# Side-chain changes in a minibinder against UPF0342 protein PRVXT_000759

The target was UPF0342 protein PRVXT_000759 from Proteinivoraceae, or possibly one domain of it.

Target sequence: MNVYDYAHKLVKAFKESDDYQQYKEVSEKIKSDSSSVKMLKDFRKKNFELQKLQMQGKEPSQEQMEQIQKLFETISLNKDIETFLMLEQRIGQTMSDIQKIIGDGIKLEFNPLEEEDASSQ

Starting binder sequence: SIVEEVIELVRKLSNMSLTGLLFKWVRAKRRGDEEGKRRAEAAMREMFKIIRKLYERLNKLMEEEAEEEQ

Here is the predicted structure of the unmutated complex.
């Protein structure tokens, strides 16, 4: 079995996970409810506004921080949105962990200075 | 060097999530954990500071390239 076969198996395992299946299920619930879609869009729009400030070298003000905190508190009262955002964050973290495992395990850069430290002097 | 600082800032951000910090914040607030709430707020501010530093370093690199082309 080659590395591409294992990559496909990884994707299959990911898609069969409880987190991914619940994410898909709750996504369908949200898509069918226009009020839920609007709440999620409002939250993502606020995040985008914060990203624009950061690209300009600015930090959010206290008022802007309070606004996104209040918005998140409000939308998280909707259990489907709360579940969706929690699963999205967990899935994102799992993908980041996998990338770290690959990066740590497969060192593509040669560093002659490390070899020199071991053998010089 | 600026490149090494950019790499380190990117590594710090890879361990941070605004959504995750917002969850920590709201859960602390709901249970009356004022210290946990304040820690989550501080962590969000730290994340934004790291992002601002990253953009400052990237802008400096772009300015150095522009000066070299003169």
């Amino acid at each position: 079995m080659n590395v591409y076969d294992y990559a496909h198996k990884l994707v299959k395992a990911f898609k069969e996970s409880d987190d991914y299946q619940q994410y898909k299920e709750v996504s369908e619930k949200i898509k069918s409810d226009s009020s839920s879609v609007k709440m999620l869009k409002d939250f993502r729009k606020k995040n985008f506004e914060l990203q624009k400030l950061q690209m300009q070298g600015k930090e959010p003000s206290q008022e802007q921080m309070e606004q996104i905190q209040k918005l998140f508190e409000t939308i998280s009262l909707n259990k489907d949105i709360e579940t969706f955002l929690m699963l999205e964050q967990r899935i994102g973290q799992t993908m980041s962990d996998i990338q770290k495992i690959i990066g740590d395990g497969i060192k593509l850069e040669f560093n002659p200075l490390e070899e020199e430290d071991a053998s010089s002097q | 060097s600026i490149v090494e600082e950019v790499i380190e800032l990117v590594r710090k951000l890879s361990n941070m999530s605004l959504t995750g910090l917002l969850f920590k914040w709201v859960r602390a607030k709901r249970r009356g954990d004022e210290e946990g709430k304040r820690r989550a707020e501080a962590a969000m501010r730290e994340m934004f500071k790291i992002i601002r530093k990253l953009y400052e370093r990237l802008n400096k690199l772009m300015e150095e390239e522009a000066e070299e082309e003169q």

All structures and effects on binding were computed, with a model scoring each interface, and none was measured.

(1) Leu22→Gln/Glu41→Val/Ile51→Ala was predicted to bind worse than the starting binder. Leu22, in the binder's first helix, had packed against target Phe43, Gln69 and Phe72; glutamine kept only Phe72 of these and hydrogen-bonded to target Asn47. In the second helix, position 41 still grazed target Gln69, and Ala51 still met target Gln54. A polar amide beside two aromatic rings was a plausible liability, although the changes were not separated.

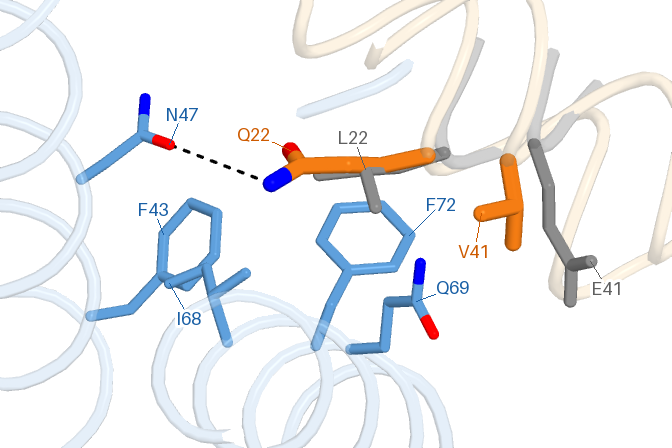
Leu22→Gln and Glu41→Val near target Phe43, Asn47, Ile68, Gln69 and Phe72, with old side chains gray, new ones orange and target residues blue. Throughout, dashed lines are the polar contacts of just the one model drawn; a bond that most other predictions lack is treated as absent in the text.

(2) Thr19→Val/Lys29→Asp/Arg45→Gly came out far behind the starting binder in the prediction. Val19 packed on target Phe43 and Gln89, which threonine had only brushed. However, Asp29 replaced a salt bridge to target Glu73 with a like charge close to it, and Gly45 gave up the arginine's hydrogen bond to target Gln62. Charge repulsion, the lost bond and glycine's poor helix propensity may all have contributed.

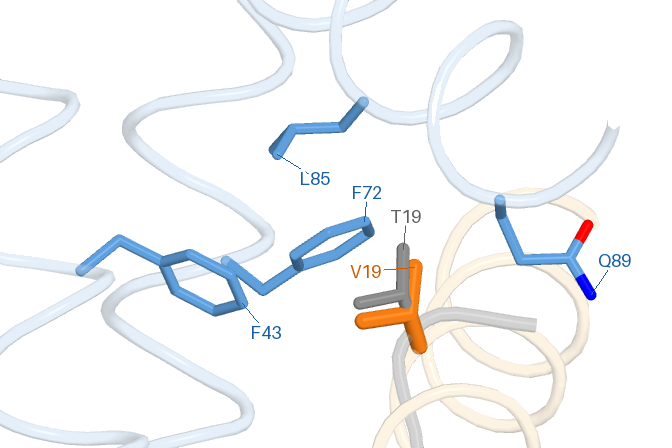
Thr19→Val beside target Phe43, Phe72, Leu85 and Gln89.

(3) Arg11→Val/Leu54→Ile/Asn59→Leu was superior by the score and became the running best. None of the original residues had held a steady contact. Val11 now lightly touched target Gln51 and Met55, Leu59 grazed target Met55, and Ile54 made no stable contact. Elsewhere, binder Met16 gained a backbone hydrogen bond to target Gln89 and packing on Gly92, while binder Thr19 settled against Gln89. The benefit may have come from better seating of the first helix, but no single change could be credited.

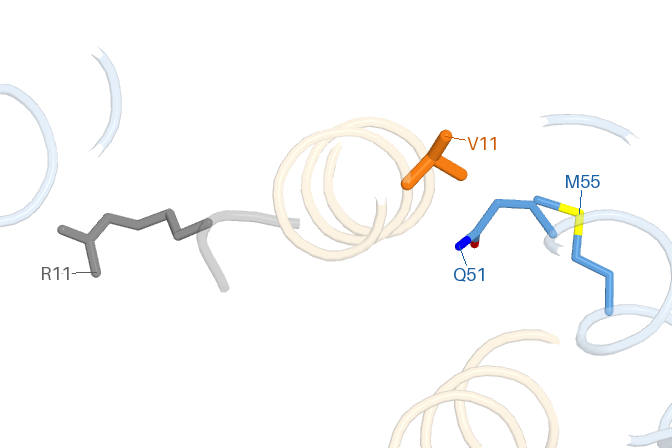
Arg11→Val near target Gln51 and Met55, with the old binder laid onto the new pose.

(4) With Met44→Ile, predicted binding was weaker than for the running best. Both side chains packed on target Met65 from the second helix. The losses lay in the first helix, where binder Met16 lost its bond to target Gln89 and binder Leu22 left target Ile68. The β-branched isoleucine may have shifted the pose, but the local contacts did not explain the result.

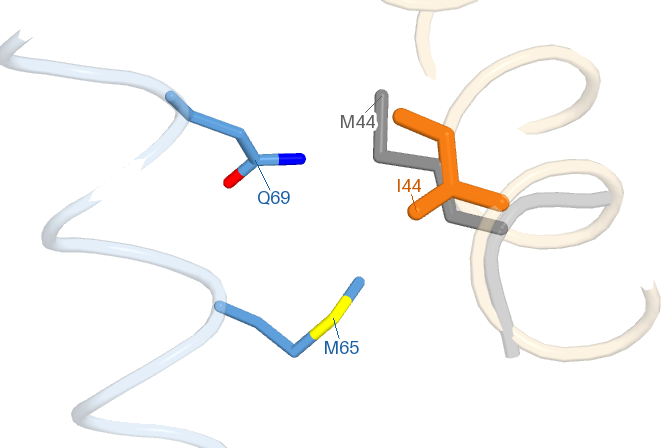
Met44→Ile with target Met65 and Gln69.

(5) Leu22→His was far inferior to the running best by the score. Leucine had lain against target Phe43, Ile68, Gln69 and Phe72, whereas the mutant could not be placed on the target reliably. Together with the glutamine in mutant 1, this suggested that the largely hydrophobic patch accommodates polar side chains poorly.

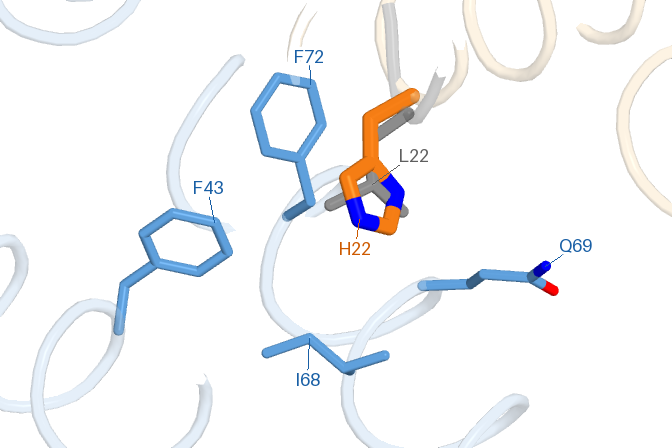
Leu22→His with target Phe43, Ile68, Gln69 and Phe72.

(6) Thr19→Asp/Met47→Asn/Arg52→Met was predicted to bind much worse, and its modelled position was too uncertain to assign contacts. In the running best, Thr19 packed on target Gln89, Met47 skimmed target Gln54, and Arg52 lay along the target's Gly57–Lys58–Glu59 loop, forming a salt bridge with Glu59. Removing that charge pair could have been costly, as could placing a carboxylate near the target's hydrophobic residues, but neither was tested alone.

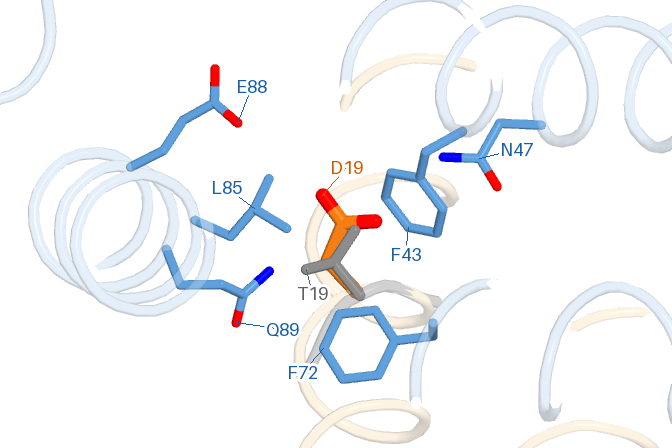
Thr19→Asp among target Phe43, Asn47, Phe72, Leu85, Glu88 and Gln89, with the mutant laid onto the earlier design's pose.

(7) Glu41→Ala left predicted binding about the same and was not retained. Glutamate and alanine both made only glancing contact with target Met65 and Gln69. Neither charge nor length appeared to matter much at this peripheral position.

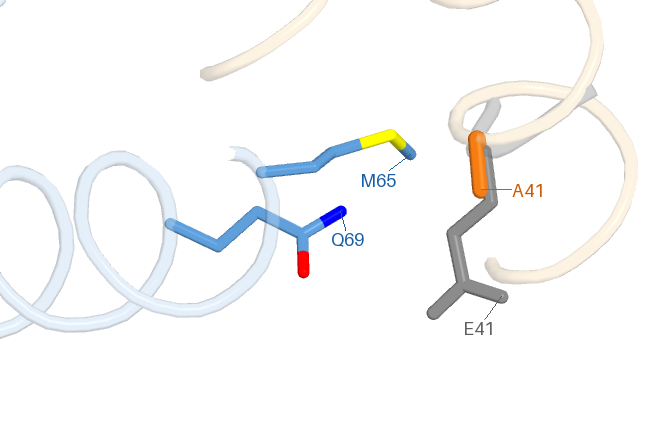
Glu41→Ala near target Met65 and Gln69.

(8) For Phe23→Val, the prediction fell far behind the running best. From the first helix, the phenyl ring had spanned target Phe72, Glu82, Leu85 and Met86, of which valine reached only Phe72. Binder Met16 and Thr19 also lost their hold on target Gln89, and Met16 left target Gly92. A new salt bridge from binder Arg27 to target Glu82 and packing of Thr19 on target Leu85 did not compensate. Valine was probably too short to cover this hydrophobic surface.

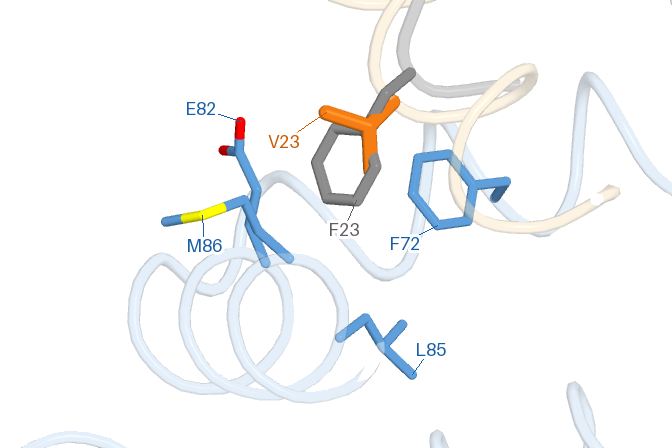
Phe23→Val against target Phe72, Glu82, Leu85 and Met86.

(9) Arg45→Trp was inferior to the running best by the score. Arginine had hydrogen-bonded to target Gln62 and packed on Met65; tryptophan packed on both and on target Pro60, but made no such bond. Binder Tyr55 gained contact with target Gln56 and Gly57, while binder Met16 and Thr19 lost their contacts around target Gln89. Broader local packing apparently failed to repay the lost hydrogen bond and the distant rearrangement.

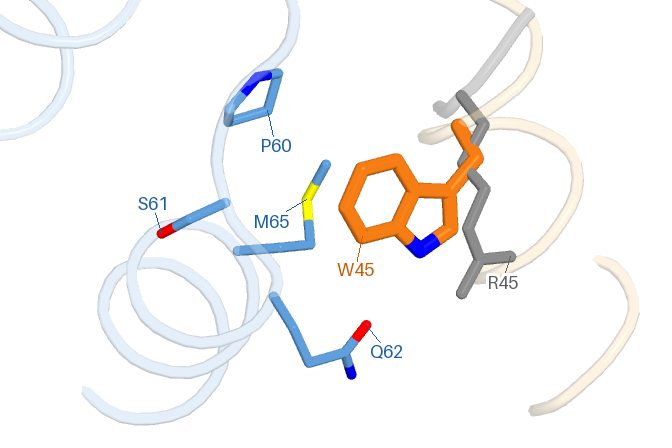
Arg45→Trp beside target Pro60, Ser61, Gln62 and Met65.

(10) Predicted binding of Arg30→Val was much weaker than that of the running best. The arginine, in the first helix, had formed a hydrogen bond with target Ser76 and a salt bridge with target Glu82. Valine made no lasting contact, and binder Leu22 and Lys49 lost their packing on target Ile68 and Glu59, respectively. Reaching this acidic part of the target seemed to require a long, positively charged side chain.

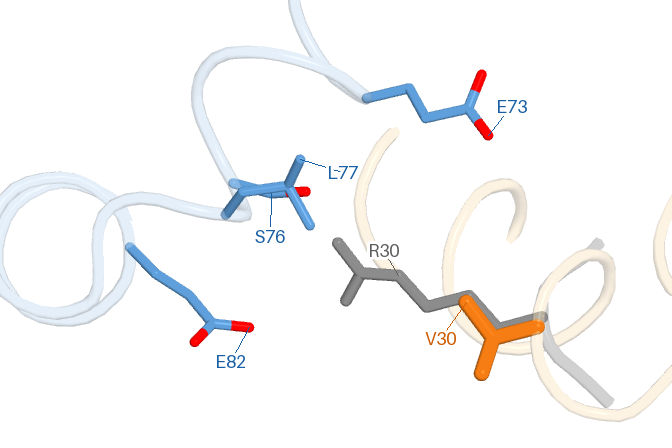
Arg30→Val with target Glu73, Ser76, Leu77 and Glu82.

(11) Asn15→Met came out ahead in the prediction and was carried forward as the running best. Asparagine had only brushed target Asn47 and Gln51. Methionine packed along target Arg44, Asn47, Phe48 and Gln51, with a backbone hydrogen bond to Asn47. Binder Val11 and Thr19 gained packing on target Phe48 and Phe43, respectively, and binder Arg52 bonded to target Gln54, although contacts with target Glu59, Met65 and Gly92 were lost elsewhere. The flexible, nonpolar side chain probably covered a helical face that asparagine had left largely unused.

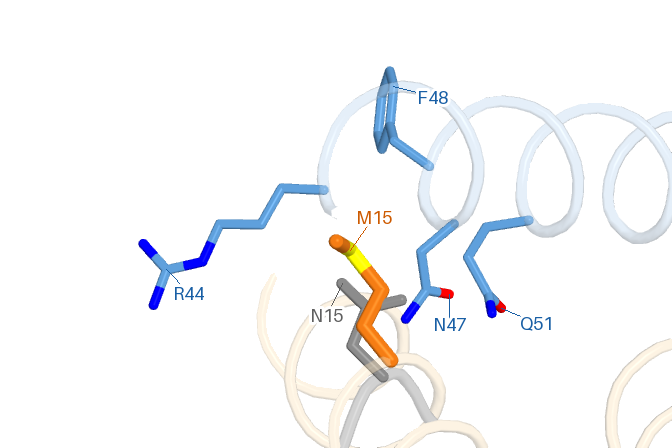
Asn15→Met along target Arg44, Asn47, Phe48 and Gln51.

(12) Ser14→Gly/Met15→Phe/Val26→Ala was predicted to bind worse than the new running best. Position 14 still grazed target Gln51. Phe15 kept packing on target Asn47, Phe48 and Gln51 but lost Arg44 and the backbone hydrogen bond, while Ala26 kept target Phe72 but no longer reached Glu73. Binder Met16, Thr19 and Leu22 each lost contact too. A rigid ring at 15, reduced bulk at 26 and a helix-loosening glycine were all possible causes.

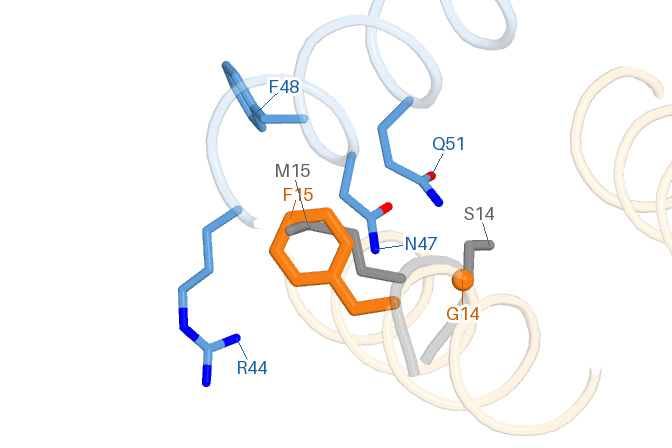
Met15→Phe and Ser14→Gly near target Arg44, Asn47, Phe48 and Gln51.

(13) Glu41→Asn was roughly level with the running best by the score and was not adopted. Asparagine turned a slight contact with target Gln69 into a hydrogen bond. Such bonds at the rim of an interface compete with water and often add little, which would fit the indifference to alanine in mutant 7.

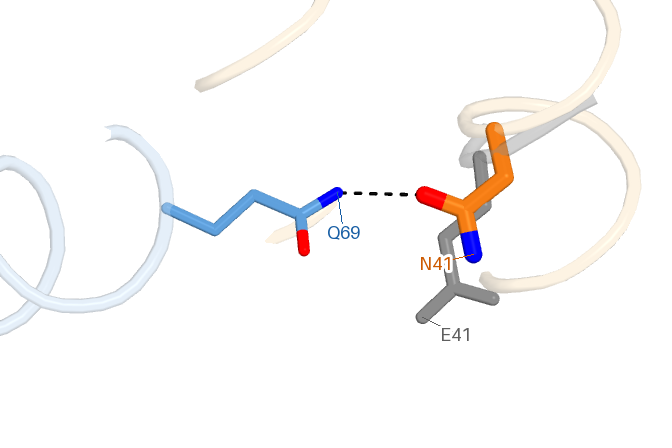
Glu41→Asn next to target Gln69.

(14) Phe23→Met made no appreciable difference to predicted binding, so phenylalanine stayed. Methionine kept the packing on target Phe72, Leu85 and Met86 but not on Glu82 or Gln89. Binder Thr19 also left target Gln89, and binder Arg30 gained a bond to the backbone of target Ser76. Set against valine in mutant 8, this suggested that hydrophobic reach to Leu85 and Met86 mattered more than aromaticity.

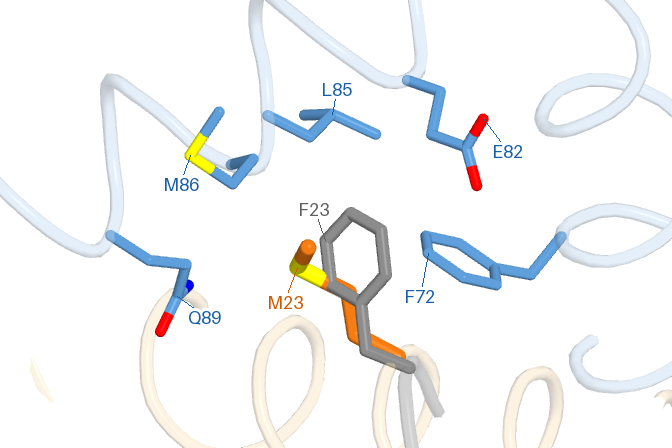
Phe23→Met against target Phe72, Glu82, Leu85, Met86 and Gln89.

(15) Val3→Thr/Val26→Leu/Met44→Ile came out about even with the running best in the prediction and was not kept. Position 3 had no steady contact with either residue, Leu26 packed on target Phe72 and Glu73 as valine had, and Ile44 stayed on target Met65. Binder Leu22, Arg30 and Phe48 lost contacts with target Ile68, Ser76 and Met65, respectively. The penalty for Ile44 in mutant 4 was not evident here. It may depend on the surrounding sequence, which now included Met15, but the contacts gave no clear reason.

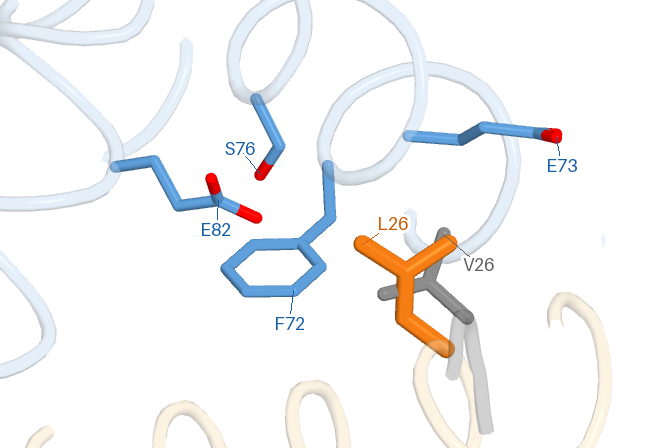
Val26→Leu with target Phe72, Glu73, Ser76 and Glu82.

(16) Ser14→Ala/Phe23→Met/Arg31→Glu was predicted to bind about as well as the running best, which remained in place. Ala14 skimmed target Gln51 as serine had, and position 31 had no stable contact with either charge. Met23 again covered target Phe72, Leu85 and Met86, this time also keeping Gln89. Binder Arg30 moved its hydrogen bond to the backbone of target Ser76, while binder Thr19 and Phe48 left target Gln89 and Leu50. The result agreed with the tolerance of methionine in mutant 14.

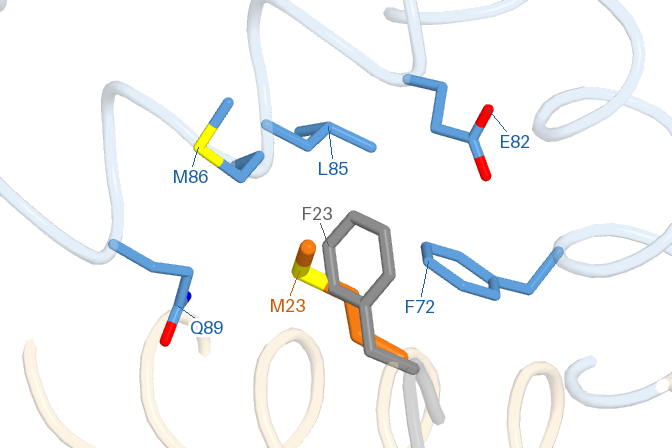
Phe23→Met beside target Phe72, Glu82, Leu85, Met86 and Gln89.

(17) With Val26→Leu alone, predicted binding was essentially unchanged, and valine was retained. The larger side chain packed on the same target residues, Phe72 and Glu73. Binder Arg30 lost its hydrogen bond to target Ser76 at no evident cost, suggesting that the large drop in mutant 10 owed more to the missing salt bridge with target Glu82.

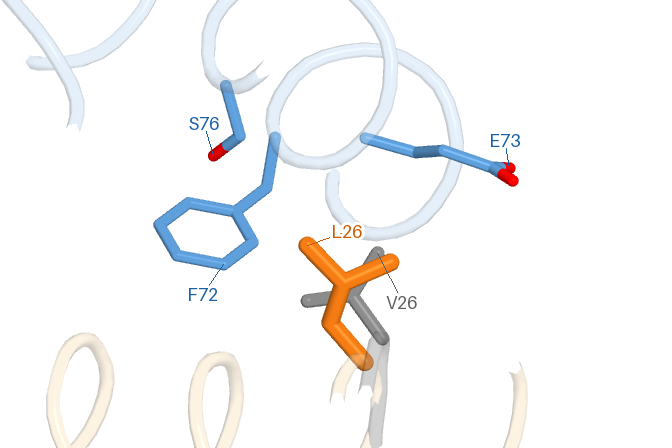
Val26→Leu near target Phe72, Glu73 and Ser76.

The best design overall was mutant 11, carrying Arg11→Val/Asn15→Met/Leu54→Ile/Asn59→Leu relative to the start. It was predicted to bind far better than the starting binder, and its interface was modelled with confidence.

Final binder sequence: SIVEEVIELVVKLSMMSLTGLLFKWVRAKRRGDEEGKRRAEAAMREMFKIIRKIYERLLKLMEEEAEEEQ

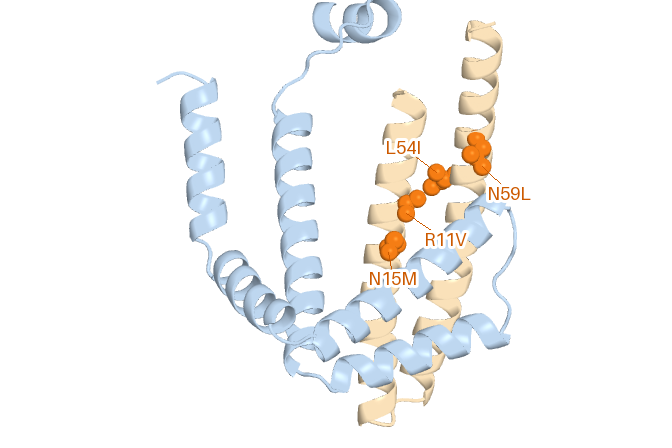
The whole final complex, with the target pale blue, the binder pale orange and side chains that differ from the start as orange spheres.

The predictions favored a first helix that presents nonpolar side chains to the target's aromatic residues. Binder position 22 was best served by leucine against target Phe43, Ile68 and Phe72. Position 23 needed a large hydrophobic residue, phenylalanine or methionine, able to reach target Leu85 and Met86. Methionine at 15 was the only single change that improved predicted binding, covering target Arg44, Asn47, Phe48 and Gln51 alongside binder Val11. Position 26 accepted valine or leucine. Positive charge was favored opposite the target's glutamates, most clearly binder Arg30 with Glu82; the support for binder Lys29 with Glu73 and Arg52 with Glu59 came from combined changes.

On the second helix, the predictions preferred Arg45, bonded to target Gln62, and in one background Met44 over isoleucine. Binder Trp25, Phe48 and Tyr55 also lay in the interface but were never varied. Position 41 tolerated alanine and asparagine, with no gain from an added hydrogen bond. The features to avoid, according to the predictions, were polar residues at 22, short side chains at 23 or 30, tryptophan at 45 and, less certainly, acidic residues at 19 or 29.